Changing a nanobody against a bacterial VOC domain protein

The surface this nanobody covers is a patch of beta strands and neighboring loops, where aromatic side chains lie close to acidic ones. It belongs to a bacterial VOC domain-containing protein. All structures and outcomes here are computed rather than measured, and real binding may differ.

Target: MEMIPPGRLGWLDLTVDAAPEVRDFYSRVIGWKPEGVEMDGYDDFNMLDDTGEPAAGICHRKGMNAGIPPVWIPYFIVEDIETATKQAVRNGGEEVELRREEDGTLVLSILKDPAGAVFALFQSEEMDDEEDED

Starting nanobody: EVQLVESGGGTVQPGGSLRLSCEVSGTIFFILRMGWDRQAPGKQRELVATINSRGRIKYADSVKGRFAISRDKDKNTVYLEMNNLKPEDTAVYYCDVGDLRAAAMSSGHSWGQGTQVTVSS

In silico complex, binder last:
Amino acid sequence: MEMIPPGRLGWLDLTVDAAPEVRDFYSRVIGWKPEGVEMDGYDDFNMLDDTGEPAAGICHRKGMNAGIPPVWIPYFIVEDIETATKQAVRNGGEEVELRREEDGTLVLSILKDPAGAVFALFQSEEMDDEEDED
Amino acid sequence: EVQLVESGGGTVQPGGSLRLSCEVSGTIFFILRMGWDRQAPGKQRELVATINSRGRIKYADSVKGRFAISRDKDKNTVYLEMNNLKPEDTAVYYCDVGDLRAAAMSSGHSWGQGTQVTVSS
Repeated sequence: MEMIPPGRLGWLDLTVDAAPEVRDFYSRVIGWKPEGVEMDGYDDFNMLDDTGEPAAGICHRKGMNAGIPPVWIPYFIVEDIETATKQAVRNGGEEVELRREEDGTLVLSILKDPAGAVFALFQSEEMDDEEDED
Repeated sequence: EVQLVESGGGTVQPGGSLRLSCEVSGTIFFILRMGWDRQAPGKQRELVATINSRGRIKYADSVKGRFAISRDKDKNTVYLEMNNLKPEDTAVYYCDVGDLRAAAMSSGHSWGQGTQVTVSS
């Protein structure tokens, strides 16, 4: 797995009610090939490029994803998601949904900017022994 | 698709040591946690140890002080150092990787094939 540095686009998802029809739409327009991802009684889709690499997700608005706005959501990588989420709110942004692991660790922030555009934040992994020790 | 390559299982005498490893590869954009579960014959699968994306580690009480989980420098390989092994540690040990899947951060689990650890005289 390659590390995506802070400040870069990390992923791109679309969550919609008519996911199979939208999947086929993008397959025809872009040439993506869908790969099913098993959910709870249905599939969501990884959309693969010509090399077989995932380019984006297309998903049903079901289960834990029922509240996700039906727009393309860019996931931006940040160094510290707690800090970045607080900065977003302090600077006129709005929380749409925060997702935490059982231990309270914030994993994903779905937000709106002050213009109402939806985006998400995602924290990069720390490099545990990349420290320079002189 | 996530691929898990486990190694390090085997048979040892009580008090012995083993080191399990699990190399994770494939189309992974984010690993939430890596870890190990085990299942002894006739028992439910139980968590042994996990390390999350922030480096937080959890151990089952039965292994604290004897087992150590770690990730290597590329963070795609997880290790379980098992010391002072006891007969009750006999089980199939499974690598367990929690990752984010396509679509709105649905958490997913990938499991290794399992590797047998046997502690007997």

Numbering is sequential along each chain, with no antibody scheme. Changed residues are always the binder's, and the partners they touch are the target's. Each candidate is built on, and compared with, the best design so far.

What does Gly98Val/Ala104Gly/Ser106His do in CDR3? The starting design has no reliable placement on the target, so the old residues have no known partners.

Result: The trio is predicted to be helpful and is kept. Gly104's backbone hydrogen-bonds to Asp13 and Asn65, His106 rests against Met39 and Met64, and Val98 finds no lasting partner. Glycine may let the loop approach closely, though no single change can take the credit.

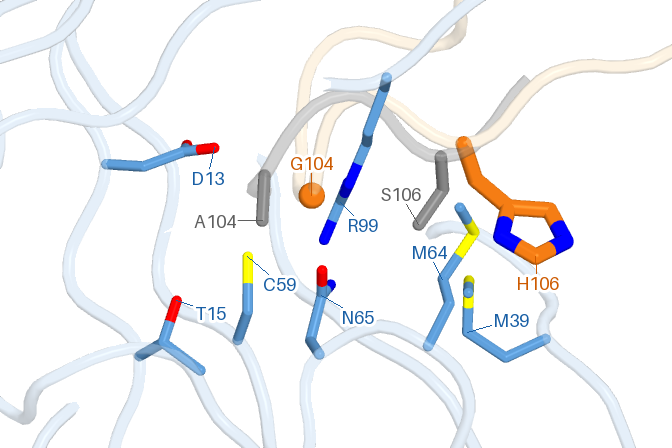
Ala104Gly/Ser106His near target Asp13, Met39, Met64 and Asn65, with old side chains gray, new ones orange and target residues blue. Only one of the repeated predictions is pictured each time, with dashes for its possible hydrogen bonds; the discussion ignores those that don't recur across predictions.

What about Phe30Trp/Arg56Lys? In CDR1, Phe30 lies against Phe122, Ser124 and Glu125. In CDR2, Arg56 hydrogen-bonds to Thr105.

Result: The pair is predicted to be harmless but no advance, and is dropped. The binder shifts, Trp30 meets Trp11 and Phe122, and Lys56 has no steady contact. Binder Phe29 loses those same two rings, so one aromatic may simply be replacing another.

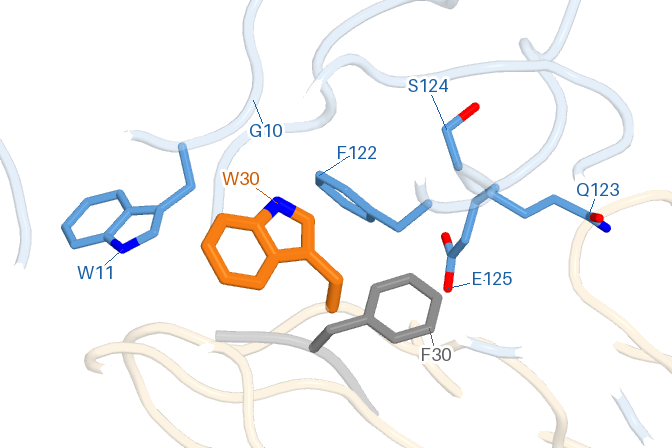
Phe30Trp beside target Trp11 and Phe122.

How does Leu32Glu/Ser53Ala fare? Leu32 in CDR1 touches Val107, and Ser53 in CDR2 shares a backbone hydrogen bond with Glu126.

Result: It is predicted to be very harmful, leaving no reliable placement. Glutamate probably suits neither the greasy Val107 nor the nearby acidic Glu101 of the target.

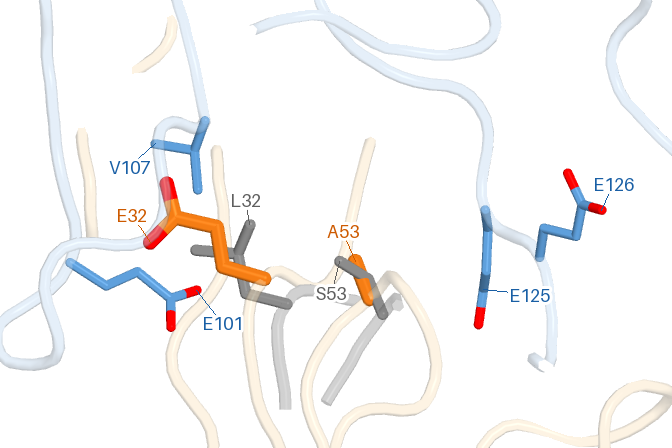
Leu32Glu/Ser53Ala with target Glu101, Val107 and Glu126.

What happens with Phe30Ser/Ser53Ile? Phe30 covers Phe122, Ser124 and Glu125, while Ser53 holds Glu126 through its backbone.

Result: This is predicted to be very helpful and is carried forward. The binder shifts, Ser30 hydrogen-bonds to Gln123's backbone, and Ile53 nestles against Gln123 and Glu125. Binder Arg54 gains a salt bridge to Asp80, and binder Ser107 a hydrogen bond to Glu101. Less bulk at 30 and more at 53 may fit this stretch better.

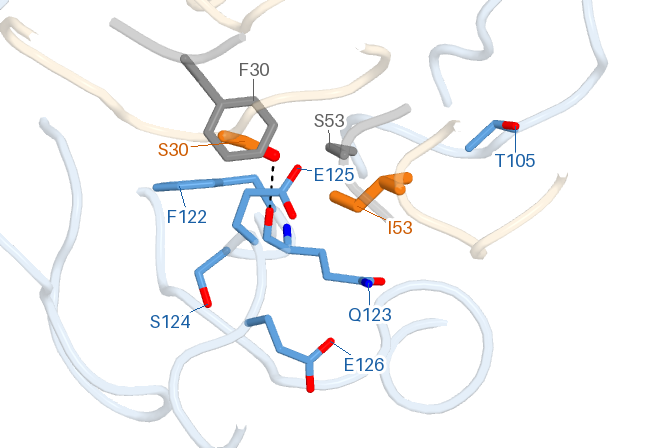
Phe30Ser/Ser53Ile along target Phe122 to Glu126.

What follows from Phe29Leu/Leu32Asn/Gly104Asn? Phe29 in CDR1 sits on Trp11 and Phe122, Leu32 touches Glu101 and Val107, and Gly104's backbone bonds to Asp13.

Result: Together these are predicted to be very harmful, and no dependable pose remains. Asparagine may be too polar at 32 or too large at 104.

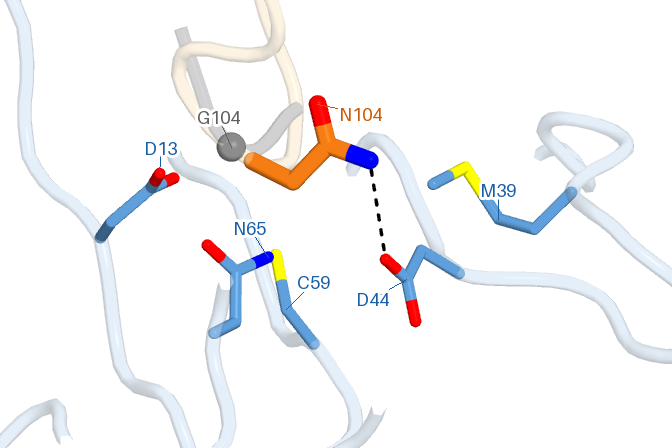
Gly104Asn near target Asp13 and Asn65.

Where does Leu32Ile/Arg54Asn lead? Leu32 contacts Glu101 and Val107, while Arg54 in CDR2 forms a salt bridge with Asp80 and leans on Thr105.

Result: The pair is predicted to be helpful, and both changes stay. Ile32 keeps the same partners. Asn54 gives up the salt bridge, hydrogen-bonds to Gln123 and touches Met127, while framework Arg71 gains a bond to Met127's backbone. The shorter side chain may let the target's tail settle against CDR2.

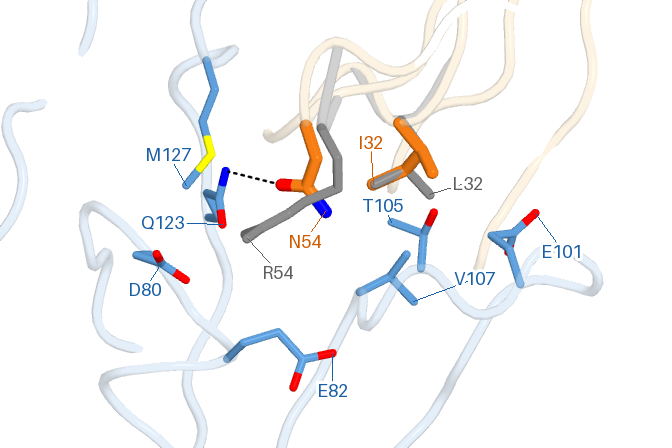
Leu32Ile/Arg54Asn with target Asp80, Val107, Gln123 and Met127.

What comes of Thr27Ile/Asn54Ile/Ile57Leu? Thr27 in CDR1 grazes Met1, Asn54 engages Gln123 and Met127, and Ile57 in CDR2 brushes Glu130, Asp132 and Glu133.

Result: The set is predicted to be harmful. Positions 27 and 57 remain peripheral. Ile54 touches Thr105 and Gln123, but its side chain cannot hydrogen-bond, and binder Ile53 loses Glu126 and Met127. A looser hold on the tail is the likely cost.

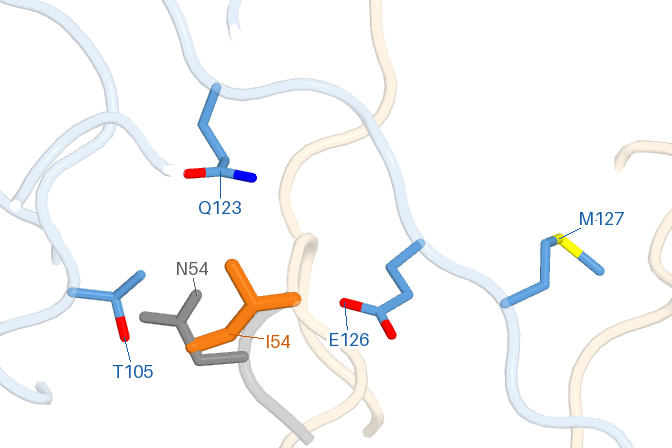
Asn54Ile near target Thr105, Gln123 and Met127.

And Ile53Arg/Asn54Ile/Gly104Arg? Ile53 lies against Gln123 and Glu126 and pairs backbones with Met127, Asn54 bonds to Gln123, and Gly104 to Asp13.

Result: This combination is predicted to be very harmful, with no credible placement. Despite the acidic neighbors, arginine may be too bulky for these spots.

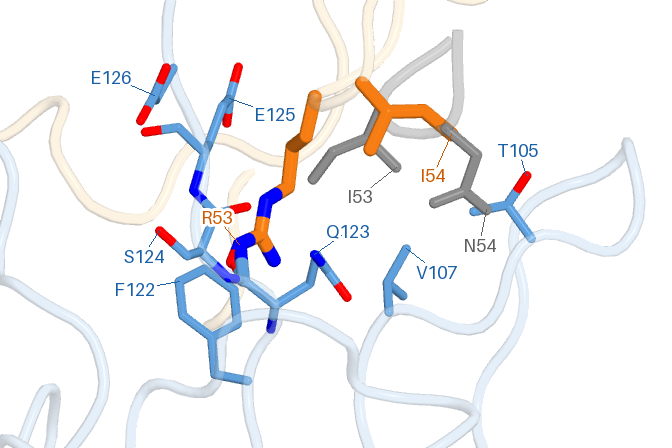
Ile53Arg/Asn54Ile along target Phe122 to Glu126.

What is the effect of Phe29Ser/Ser107Ala? Phe29 rests on Trp11 and Phe122, and Ser107 in CDR3 hydrogen-bonds to Glu101.

Result: The effect is predicted to be very harmful. Ser29 only skims Met1 and Phe122, and Ala107 only skims Glu101. Losing both aromatic packing and a hydrogen bond probably explains it.

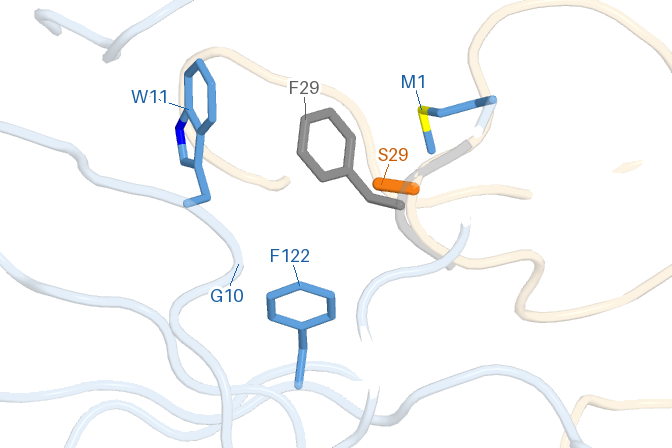
Phe29Ser beside target Trp11 and Phe122.

How about Leu100Met/Met105Phe in CDR3? Leu100 touches Phe122, and Met105 lies among Trp11, Tyr75 and Phe122.

Result: These changes are predicted to be very harmful. Met100 moves to Val107, while Phe105 keeps all three rings and adds Leu108. Elsewhere, binder Ile32, Asn52 and Ile53 lose contacts, so the rigid ring may fit only by displacing the other loops.

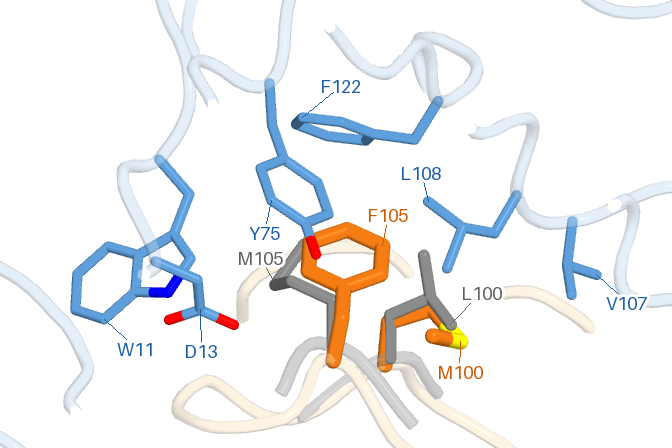
Leu100Met/Met105Phe among target Trp11, Tyr75, Val107 and Phe122.

What does Phe29Leu/Met105Gly bring? Both old residues contact Trp11 and Phe122, and Met105 also reaches Tyr75.

Result: It is predicted to be harmful. Gly105 makes only a backbone hydrogen bond to Arg99, while Leu29 touches all three rings. Leucine may partly fill the space that methionine leaves.

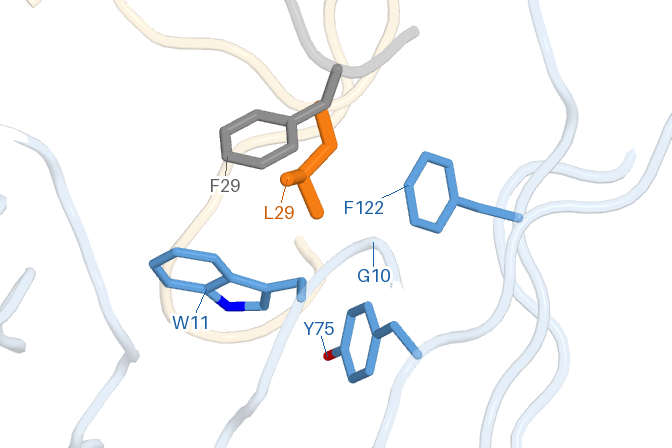
Phe29Leu with target Trp11, Tyr75 and Phe122.

What happens under Gly55Met/Leu100Ser/Gly104Pro? Gly55 in CDR2 pairs backbones with Glu130, Leu100 touches Phe122, and Gly104's backbone bonds to Asp13.

Result: No trustworthy pose survives, and the trio is predicted to be very harmful. Proline has no backbone NH to offer Asp13, though stiffening position 55 or removing the leucine could matter as much.

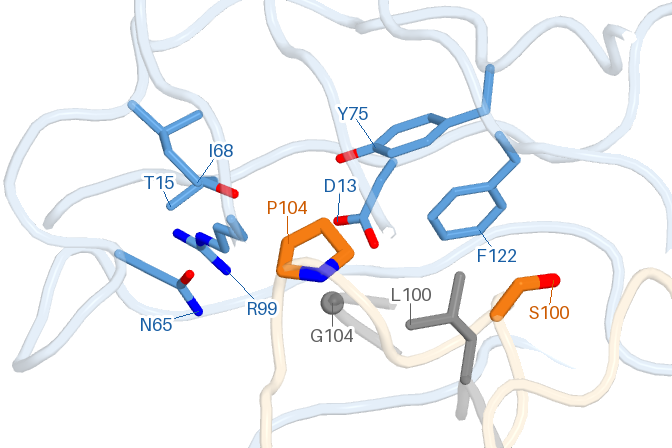
Leu100Ser/Gly104Pro near target Asp13 and Phe122.

How does Ala103Gln/Met105Val turn out? Ala103 in CDR3 bonds to Asn46 through its backbone, and Met105 contacts Trp11, Tyr75 and Phe122.

Result: The pair is predicted to be very harmful, again without a reliable placement. Glutamine may crowd the loop tip, and short, branched valine may not reach the rings.

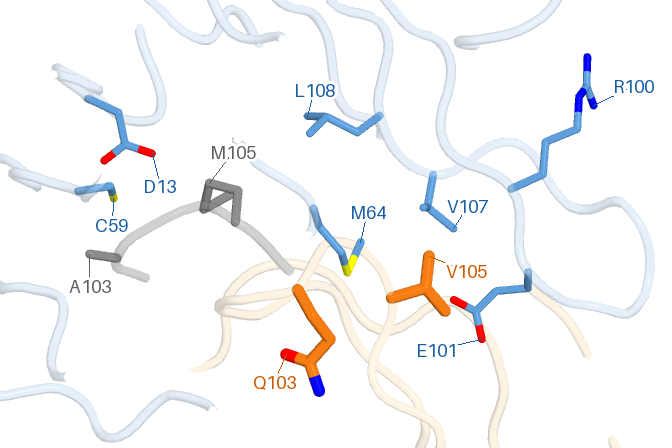
Ala103Gln/Met105Val laid onto the earlier design's pose, with target Asp13, Met64, Val107 and Leu108.

What about Phe29Tyr/Asn54Leu? Phe29 lies on Trp11 and Phe122, while Asn54 bonds to Gln123 and touches Met127.

Result: This is predicted to be very harmful. Tyr29 keeps both rings and adds a hydrogen bond to Gly10's backbone, but the binder shifts. Leu54 meets Thr105 and Gln123 without a hydrogen bond, and binder Ile53 loses Glu126 and Met127. The echo of Asn54Ile suggests that position 54 is partly responsible.

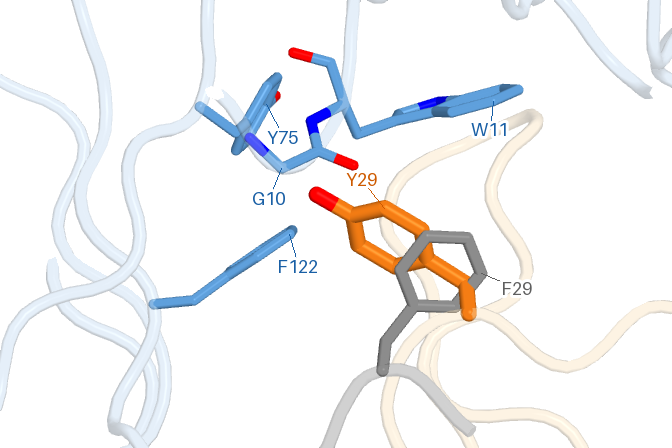
Phe29Tyr beside target Gly10, Trp11 and Phe122.

Where does Phe29Tyr/Ile53Gly take the design? Phe29 contacts Trp11 and Phe122, and Ile53 holds Gln123, Glu126 and Met127.

Result: The outcome is predicted to be very harmful, and the binder sits differently. Tyr29 touches Trp11 and Pro54 and hydrogen-bonds to Glu35 and Asn46, while Gly53 merely brushes Met3, Ile4 and Pro5. Removing isoleucine plausibly releases the tail.

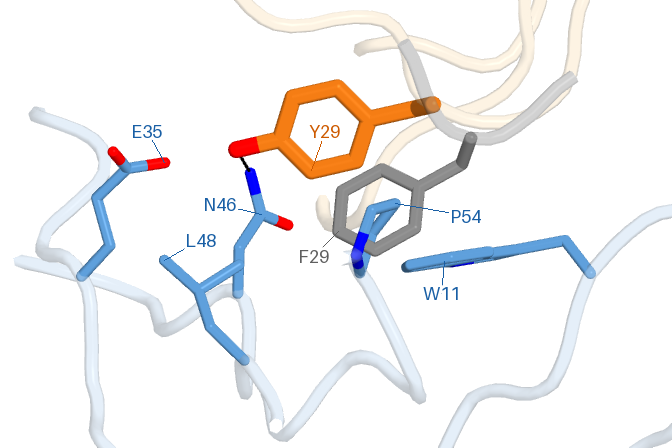
Phe29Tyr with target Trp11, Glu35, Asn46 and Pro54, the old binder laid onto the new pose.

What does Arg56Lys/Met105Gly do? Arg56 now forms a salt bridge with Glu130, and Met105 sits among Trp11, Tyr75 and Phe122.

Result: It is predicted to be very harmful. Lys56 has no lasting partner, Gly105 bonds to Arg99 through its backbone, and binder Phe29 loses Phe122. Arg56Lys was tolerated earlier, when there was no salt bridge to lose. Here the aromatic patch and the tail probably loosen together.

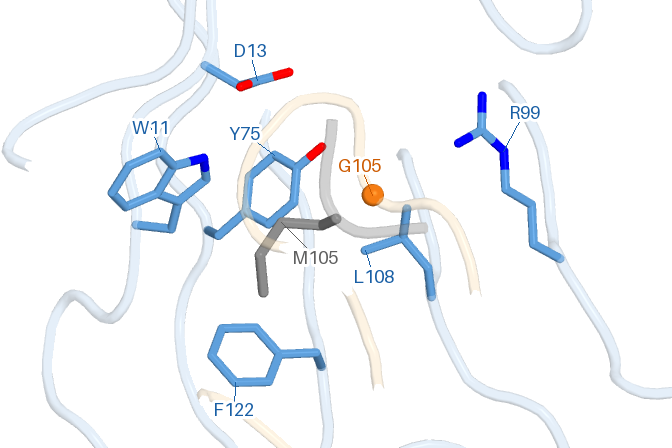
Met105Gly with target Trp11, Tyr75, Arg99 and Phe122.

The best design overall carries Phe30Ser/Leu32Ile/Ser53Ile/Arg54Asn/Gly98Val/Ala104Gly/Ser106His. It is predicted to be far better than the start, with a confidently modelled interface.

Final nanobody: EVQLVESGGGTVQPGGSLRLSCEVSGTIFSIIRMGWDRQAPGKQRELVATININGRIKYADSVKGRFAISRDKDKNTVYLEMNNLKPEDTAVYYCDVVDLRAAGMHSGHSWGQGTQVTVSS

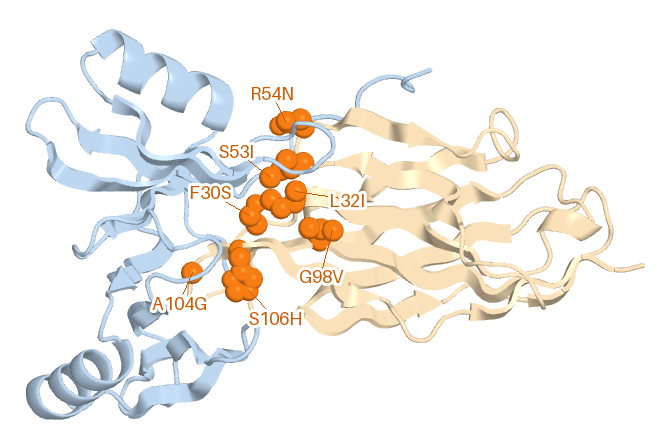
The whole final complex, target pale blue and binder pale orange, with side chains that differ from the start as orange spheres.

Because every candidate combines changes, lessons about single positions are inferences. The predictions favor covering the target's aromatic patch of Trp11, Tyr75 and Phe122 with binder Phe29, Leu100 and a flexible Met105. They favor a small CDR3 tip, Ala103 and Gly104, whose backbone reaches target Asn46 and Asp13. Binder position 32 suits an aliphatic side chain against target Val107, with binder Arg33 and Ser107 engaging target Glu101.

Along the target's Gln123 and acidic tail, they favor a small polar residue at binder position 30, isoleucine at 53 and asparagine at 54. Binder Arg56, Arg71 and Lys73 supply salt bridges to target Glu130, Asp129 and Asp128. The predictions argue against bulk or proline at 104, polar residues at 32, greasy ones at 54, serine or tyrosine at 29, and shrinking or stiffening Met105.